The target is a MerR family DNA-binding transcriptional regulator from Alphaproteobacteria.

Target sequence: MTRSAPPPTSISKAGTDERRRLYSTNELAASVGVTPRTVRFYEAQGLLQPQRAGIMRVYTYRDRARLALIRRGKRLGFSLQDIAEVLALYNVDPVRTEHARAAIKKARGRIAELEEKMTDLQQTLRELRKLEQQATAQLTTHQDDTGLKSRDKGRHR

Starting binder sequence: EEITLEEAKKEAKEALKKKPGDPKLAFLLFAINFILENFDDEDDEKEKQSFAESVLKYLKKKQ

The two are predicted to dock like this:
């Protein structure tokens, strides 16, 4: 599908997987064309209510829709107070909130697993580098028995 | 007793005719159209109905 429609505005055309997409603050801001500071401002005003995954804010596609509606309302000249009053009428389905909470919990668990694997990989890489250095030192010691200059340079630096 | 968001749109239009230039009603109508245009999946129908009911309650209080 190579249509020119922007990906963030095609929520319903991408099927149910797009409707279950979760956004970070930066991703949400980019998807609507605002700054992350603007997103945090609307959260402080109570117009957006993200879920939390540890210290991370997690937004749903409904939060994206609310932000898009706010942005368009502001561009049309409506006051934030009028926008907020109308948005209060648009509630999130409790069943979808439970699905979002489950997805957040699963994502949090997966992130923790990946961070542990990254730490293990870094340690393994460090150990392999030590082995390489030790093997190289053994070869250099045998080869340096025929040349004295290499040892003198190391000692001066 | 079940209403559609299209029926709520009609009621919002009637309310705006009675109070032309009311910014809350104008934005309400804009928001209804936005939801109708962007949430047309069958999974969205219960949420749209909940919004429609809230709109009607809001319009009755404003009248």
């Amino acid at each position: 599908m190579t249509r020119s429609a922007p990906p963030p505005t095609s929520i319903s055309k991408a099927g149910t997987d797009e409707r279950r997409r979760l956004y970070s603050t930066n991703e949400l801001a980019a998807s609507v064309g605002v700054t992350p500071r603007t997103v945090r401002f609307y959260e402080a005003q109570g117009l957006l209510q993200p879920q939390r995954a540890g210290i991370m804010r997690v937004y749903t596609y409904r939060d994206r829709a609310r932000l898009a509606l706010i942005r368009r309302g502001k561009r049309l000249g409506f006051s934030l107070q009028d926008i907020a009053e109308v948005l209060a009428l648009y509630n999130v389905d409790p069943v979808r909130t439970e699905h979002a909470r489950a997805a957040i919990k699963k994502a949090r668990g997966r992130i923790a697993e990946l961070e542990e694997k990254m730490t293990d990989l870094q340690q393994t890489l460090r150990e392999l580098r030590k082995l390489e250095q030790q093997a190289t030192a053994q070869l250099t010691t045998h080869q340096d028995d025929t040349g004295l200059k290499s040892r003198d340079k190391g000692r001066h630096r | 007793e079940e209403i559609t968001l299209e029926e709520a749109k009609k009621e919002a239009k009637e309310a705006l005719k009675k109070k032309p230039g009311d910014p809350k009603l104008a934005f309400l109508l804009f928001a209804i159209n936005f939801i109708l245009e962007n949430f047309d999946d069958e999974d969205d129908e219960k949420e749209k109905q909940s919004f429609a009911e809230s709109v009607l309650k809001y319009l009755k209080k404003k009248q």

All structures and changes in binding described here are computed predictions, and none has been checked by experiment.

The first mutant combines E47D, V55P and Y58L in the binder's third helix. Glu47 forms a salt bridge with target Arg62 and a hydrogen bond with Tyr90, Val55 grazes target Leu89, and Tyr58 lies against Leu89 while hydrogen-bonding to target Glu85. The combination is predicted to be severely damaging, and no reliable pose emerges. Proline may disrupt the helix, aspartate has less reach and leucine has no hydroxyl, but their effects cannot be separated.

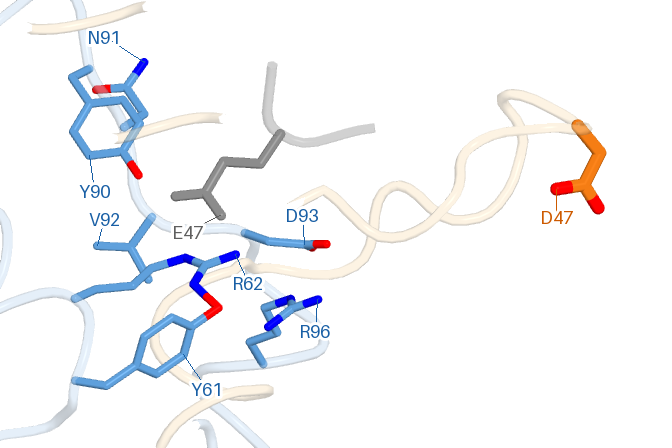
E47D overlaid on the baseline pose near target Arg62 and Tyr90, with the old side chain gray, the new one orange and target residues blue. In every panel, a dashed line is a polar contact in that particular model; the description keeps to bonds found in a majority of the models.

L28V changes a second-helix leucine that rests on target Val86. The mutant underperforms the starting design in silico. Its placement is uncertain, but a shorter, β-branched side chain may fill this spot less well.

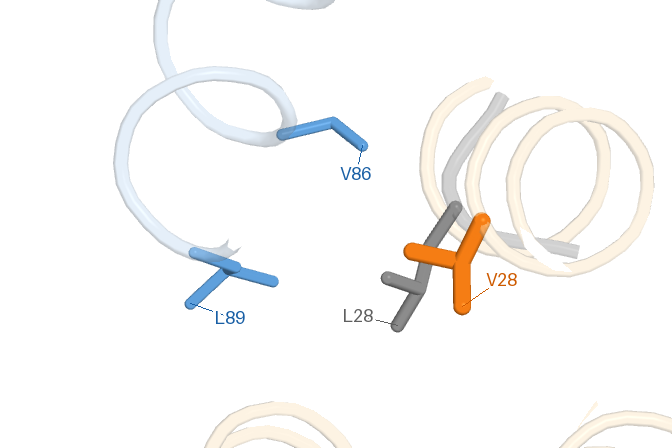
L28V with target Val86 and Leu89.

P23S replaces a proline, early in the second helix, that touches target Asp82. The calculation favors the change, and it becomes the baseline. Ser23 hydrogen-bonds to Asp82, which probably explains the gain: a carboxylate is better served by a donor than by a proline ring.

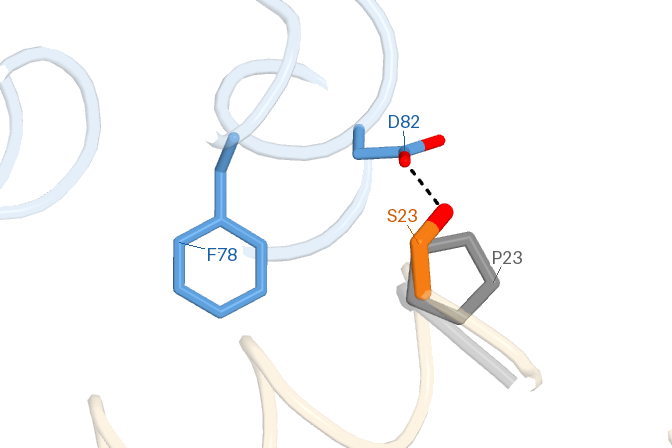
P23S with target Phe78 and Asp82.

Next door, K24Q alters a lysine that contacts target Asp82 and forms a salt bridge with Glu85. The result is a predicted loss. Gln24 still touches Asp82 but offers Glu85 only a neutral hydrogen bond. Binder Phe27 and Ala31 also lose target Leu69, and binder Tyr58 loses its bond to Glu85. This acidic patch appears to prefer a positive charge.

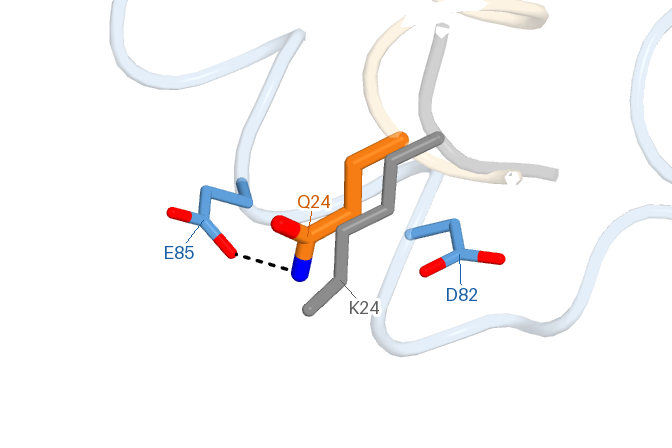
K24Q with target Asp82 and Glu85.

F27Q, F34Y and E47Y are tested together. Binder Phe27 sits among target Leu69, Gly73, Phe78, Ile83 and Val86, Phe34 lies on Leu69 and Arg72, and Glu47 engages Arg62 and Tyr90. This mutant is far inferior by the score and cannot be placed with confidence. A polar amide in a hydrophobic pocket and the removal of a salt-bridging acid are both plausible causes.

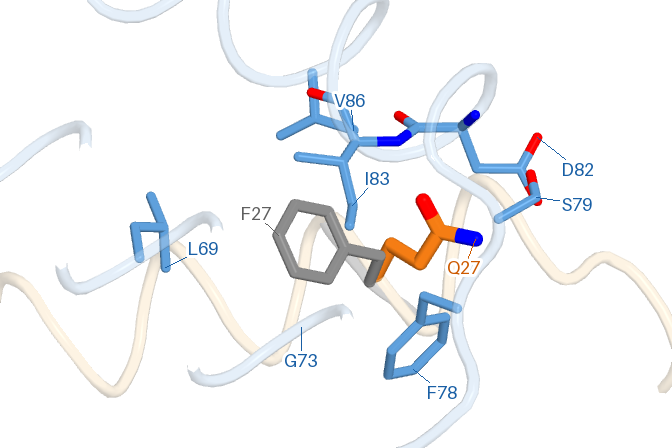
F27Q overlaid on the baseline pose near target Leu69, Phe78, Ile83 and Val86.

F30I exchanges a second-helix ring that contacts target Leu69, Arg72 and Leu76. It is predicted to be advantageous and joins P23S in the baseline. Ile30 keeps Arg72 and trades the leucines for target Phe78, which binder Ser23 now touches too. Binder Glu47 gains a hydrogen bond to target Tyr61, while binder Asp44 loses its salt bridge to Arg62. The smaller side chain may let the helix settle closer to Phe78.

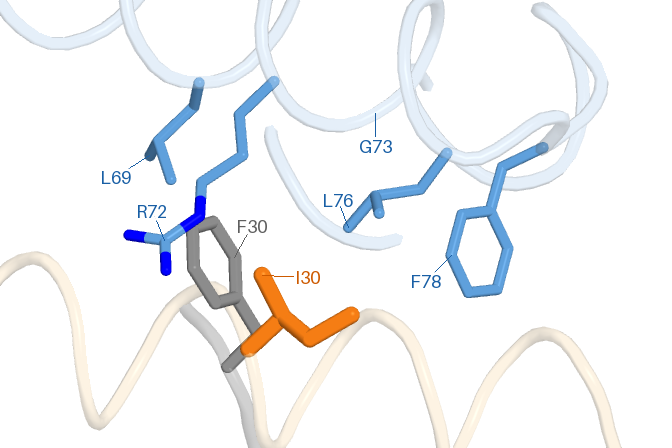
F30I with target Leu69, Arg72, Leu76 and Phe78.

In the third helix, S54I replaces a serine that touches target Leu89 and hydrogen-bonds to its backbone. The calculation strongly disfavors it. Ile54 still contacts Leu89 but cannot make the bond, suggesting that a small hydroxyl is worth more here than hydrophobic bulk.

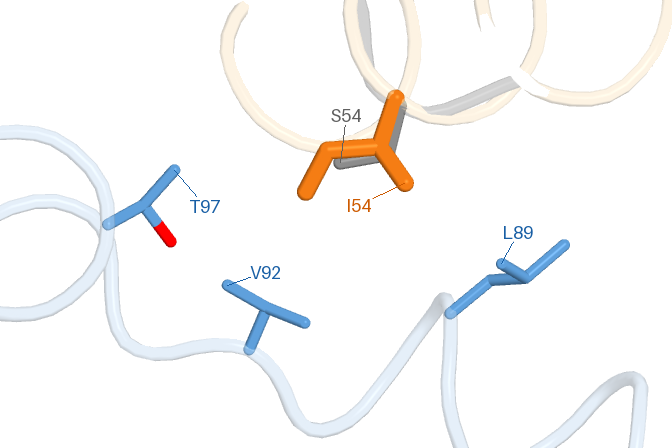
S54I, with the baseline binder overlaid on the mutant pose, near target Leu89 and Val92.

A31L enlarges a second-helix alanine that touches only target Leu69. The mutation is predicted to be tolerated, with no clear gain, and is not kept. Leu31 additionally reaches target Val86, Leu87 and Tyr90, so there is room for it. Elsewhere, binder Phe39 and Asp44 pick up target Arg62, but binder Phe34 loses target Ala68 and Glu47 loses its bond to Tyr61. These exchanges may cancel out.

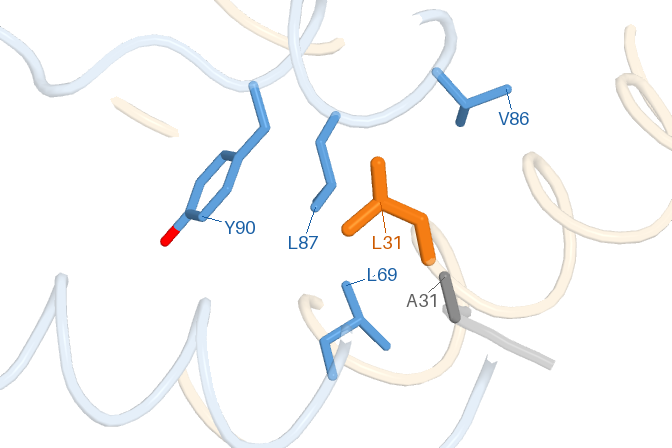
A31L with target Leu69, Val86, Leu87 and Tyr90.

D44Y, S50I and Y58W all lie in the third helix. Asp44 forms a salt bridge with target Arg19, Ser50 brushes target Asn91, and Tyr58 engages Glu85 and Leu89. The mutant performs about level with the baseline in silico and is set aside. Tyr44 gives up the salt bridge, lying against target Arg19 and Tyr61 and hydrogen-bonding to Glu18, while Ile50 reaches target Val92 and Pro94. Trp58 preserves the tyrosine's interactions, consistent with its also being an aromatic donor.

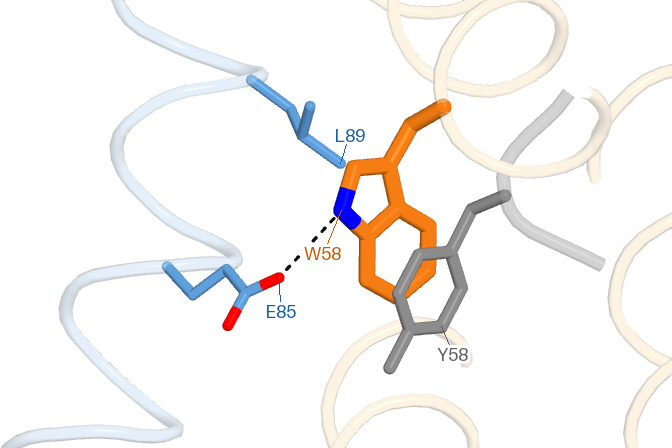
Y58W with target Glu85 and Leu89.

F27H changes the binder ring seated among target Gly73, Phe78, Ile83 and Val86. A large predicted loss follows, with no dependable pose. Histidine is aromatic but smaller and more polar, so the pocket seems to need hydrophobicity as well as a flat ring. This also makes F27Q a credible contributor to the earlier loss.

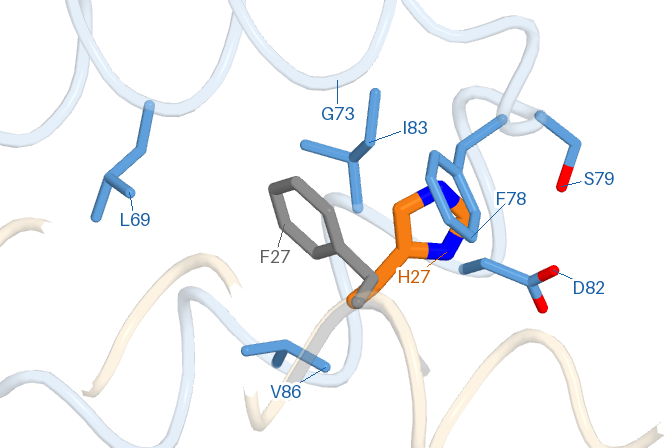
F27H overlaid on the baseline pose near target Gly73, Phe78, Ile83 and Val86.

Another mutant carries A26V, S50E and F51W. Binder Ala26 touches target Phe78, Ser50 skims Asn91, and Phe51 rests on Leu89 and Tyr90. It underperforms by a wide margin in silico. Val26 keeps Phe78, Glu50 finds no stable partner, and Trp51 retains only Tyr90. The binder shifts, and its Glu47 loses the bond to target Tyr61. Extra bulk at 26 or 51 could be responsible, though no mutation is isolated.

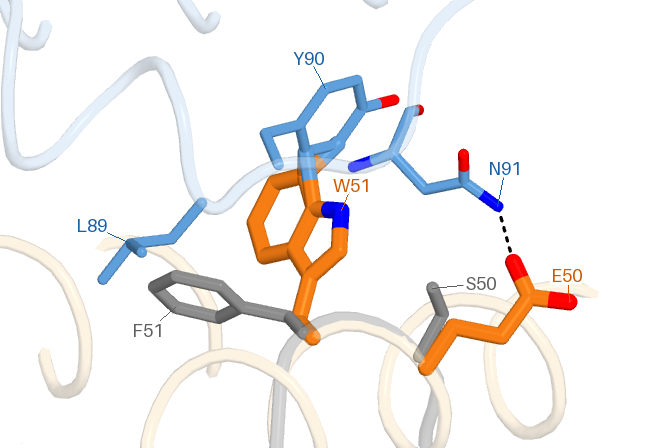
F51W and S50E, with the baseline binder overlaid on the mutant pose, near target Leu89, Tyr90 and Asn91.

L28R puts a charged side chain in place of the binder leucine on target Val86. It is heavily disfavored by the calculation, and the pose is unresolved. The nonpolar surface probably offers nothing to compensate for burying a guanidinium group.

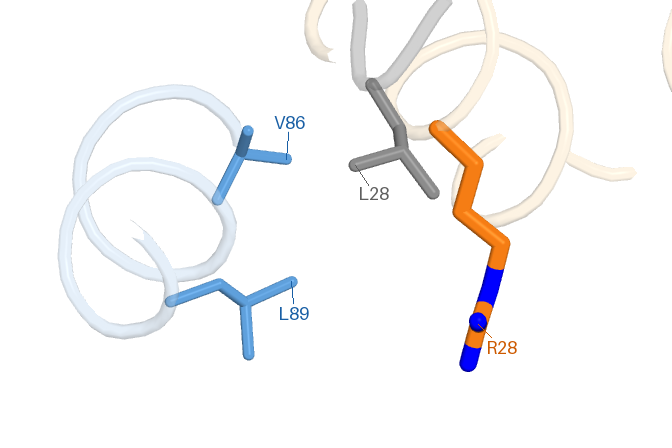
L28R overlaid on the baseline pose near target Val86 and Leu89.

L28V returns, now alongside P23S and F30I, again shortening the side chain that meets target Val86. This time the mutant is far inferior by the score. Val28 still touches Val86, but binder Tyr58 loses target Glu85 altogether and binder Glu47 loses its bond to Tyr61. Leucine's length and shape may help hold both helices in position.

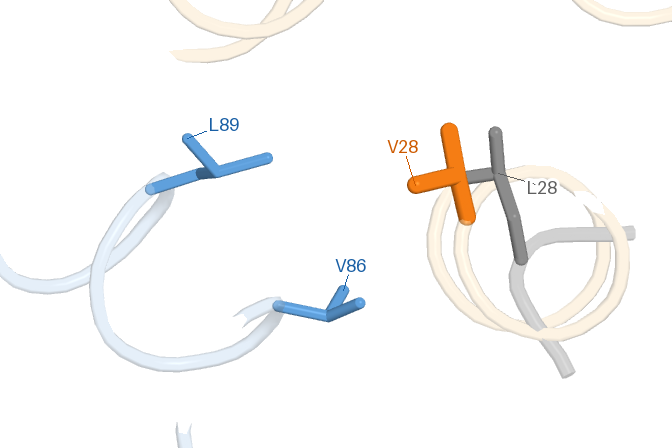
L28V with target Val86 and Leu89.

A31M, F34Y and D44Y come next as a set. Binder Ala31 touches target Leu69, Phe34 covers Ala65, Ala68 and Leu69, and Asp44 pairs with Arg19. The mutant outperforms the baseline in silico and replaces it. Met31 extends to target Val86, Leu87 and Tyr90, Tyr34 keeps the phenylalanine's partners, and Tyr44 lies against target Arg19, Tyr61 and Arg62.

The pose shifts as well. The backbone of binder Asn38 hydrogen-bonds to target Tyr61, and binder Asp40 and Asp43 form salt bridges with target Arg19 and Arg20, respectively. Binder Ile30 loses Arg72, and Glu47 loses Tyr61. Leucine at 31 reached the same residues without a gain, and D44Y appeared in a neutral mutant, so the benefit may lie in the combination and its new pose. No single mutation can be credited.

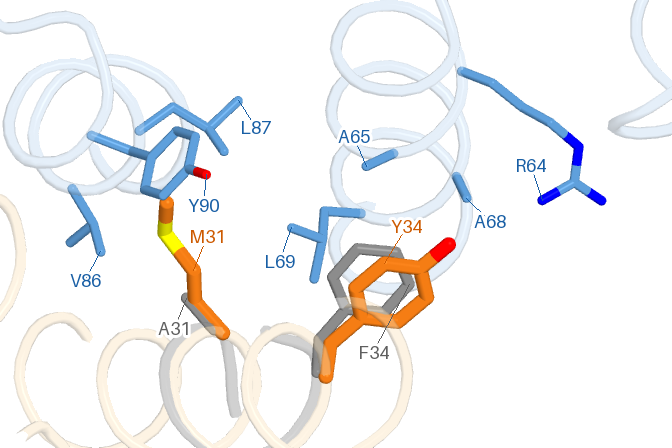
F34Y and A31M, with the previous baseline binder overlaid on the mutant pose, near target Ala65, Ala68, Leu69, Val86, Leu87 and Tyr90.

Y34W enlarges the binder ring lying over target Ala65, Ala68 and Leu69. It is predicted to be highly damaging. Trp34 leaves the alanines and contacts Leu69 and Arg72, while the links from binder Asn38 to target Tyr61 and from binder Asp43 to target Arg20 disappear. The indole may be too large for this shallow surface.

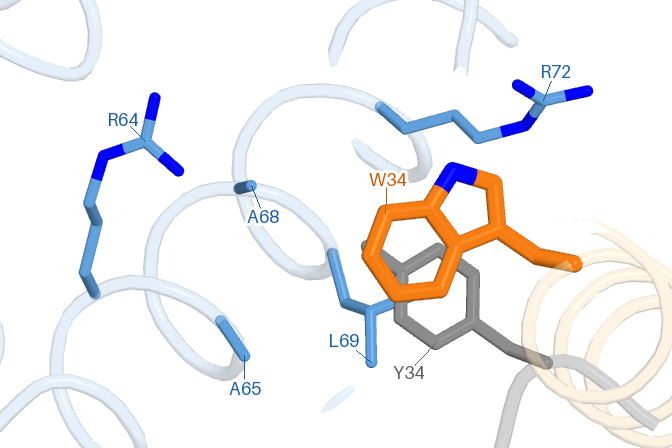
Y34W with target Ala65, Ala68, Leu69 and Arg72.

N38A trims a residue at the end of the second helix whose backbone bonds to target Tyr61. The calculation disfavors it. Ala38 has only glancing contact with target Ile11 and Ser12, and the Tyr61 bond goes, along with the salt bridges of binder Asp40 and Asp43. Since alanine has the same backbone atoms, the effect is probably indirect, with asparagine helping to shape the adjoining loop.

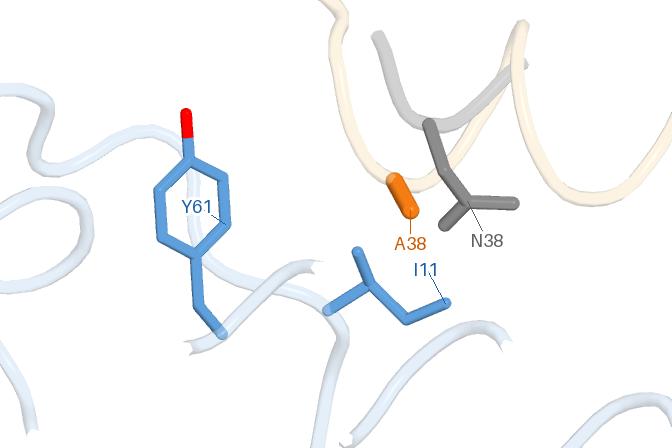
N38A with target Ile11 and Tyr61.

I35F, S50I and F51L are introduced together. Binder Ile35 contacts target Tyr90, Ser50 just reaches Val92, and Phe51 covers Leu89 and Tyr90. The outcome is a steep predicted loss, without a trustworthy pose. S50I was part of a tolerated mutant on an earlier baseline, so suspicion falls more on the altered shapes at 35 and 51, both beside target Tyr90.

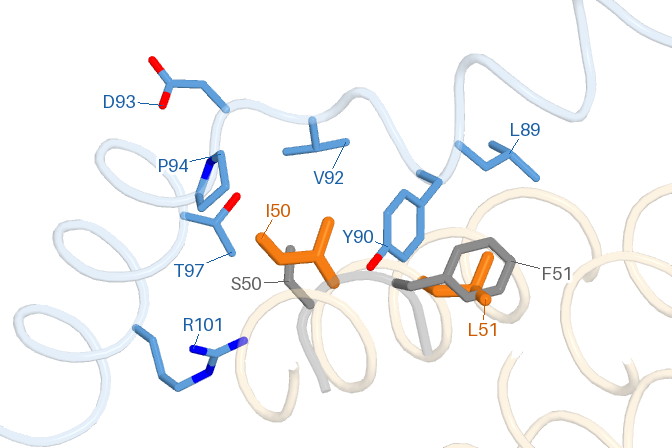
S50I and F51L overlaid on the baseline pose near target Leu89, Tyr90, Val92 and Pro94.

E1P, Y34R and E53L change two binder glutamates with no stable target contact and the tyrosine over target Ala65, Ala68 and Leu69. The mutant falls far below the baseline in silico and yields no convincing pose. Placing arginine on a nonpolar patch flanked by target Arg64 and Arg72 is the likeliest cause, although the other mutations could affect the binder's fold.

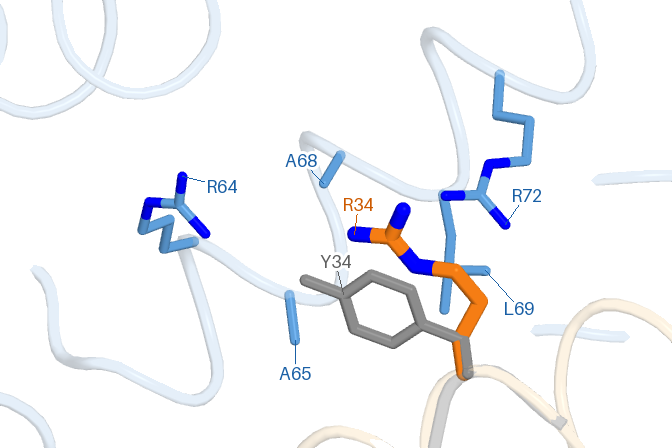
Y34R overlaid on the baseline pose near target Arg64, Ala65, Ala68, Leu69 and Arg72.

The best design overall carries P23S, F30I, A31M, F34Y and D44Y. It is far superior to the starting binder by the score, and its interface is modelled with confidence.

Final binder sequence: EEITLEEAKKEAKEALKKKPGDSKLAFLLIMINYILENFDDEDYEKEKQSFAESVLKYLKKKQ

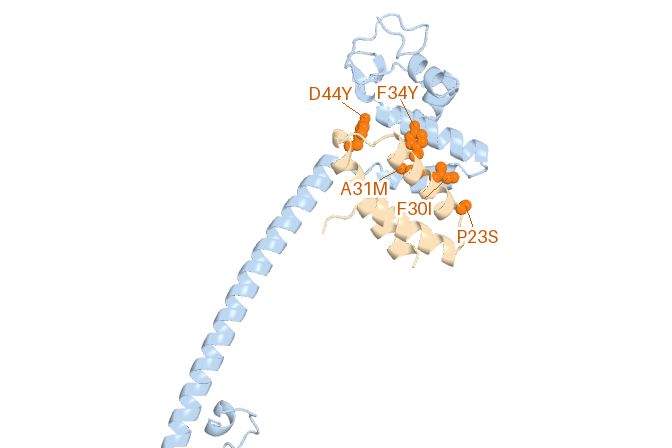
The final complex, with the target pale blue, the binder pale orange and side chains that differ from the start shown as orange spheres.

For this target, the predictions favor a closely fitted hydrophobic face on the binder's second helix. Phe27 fills the pocket around target Phe78, Ile83 and Val86, Leu28 covers Val86, and isoleucine is preferred to phenylalanine at 30. The best design also has Met31 spanning target Leu69 to Tyr90, Tyr34 over Ala65 and Ala68, and Tyr44 against Arg19, Tyr61 and Arg62, though these are supported only as a set. Binder Ile35 and Phe51 flank target Tyr90 and seem best retained, on evidence from combined mutations.

Around that core, the calculations favor matched polar groups: a small donor at binder position 23 for target Asp82, lysine at 24 for Glu85, and serine at 54 for the Leu89 backbone. The best model also uses an aromatic donor at 58 for target Glu85, Glu47 for Arg62 and Tyr90, and Asp40 and Asp43 for Arg19 and Arg20, with binder Asn38 apparently supporting those last salt bridges. The predictions argue against polar residues at 27, valine or arginine at 28, tryptophan and probably arginine at 34, and giving up the side chains at 24, 38 or 54 for ones that lack their charge or hydrogen-bonding groups.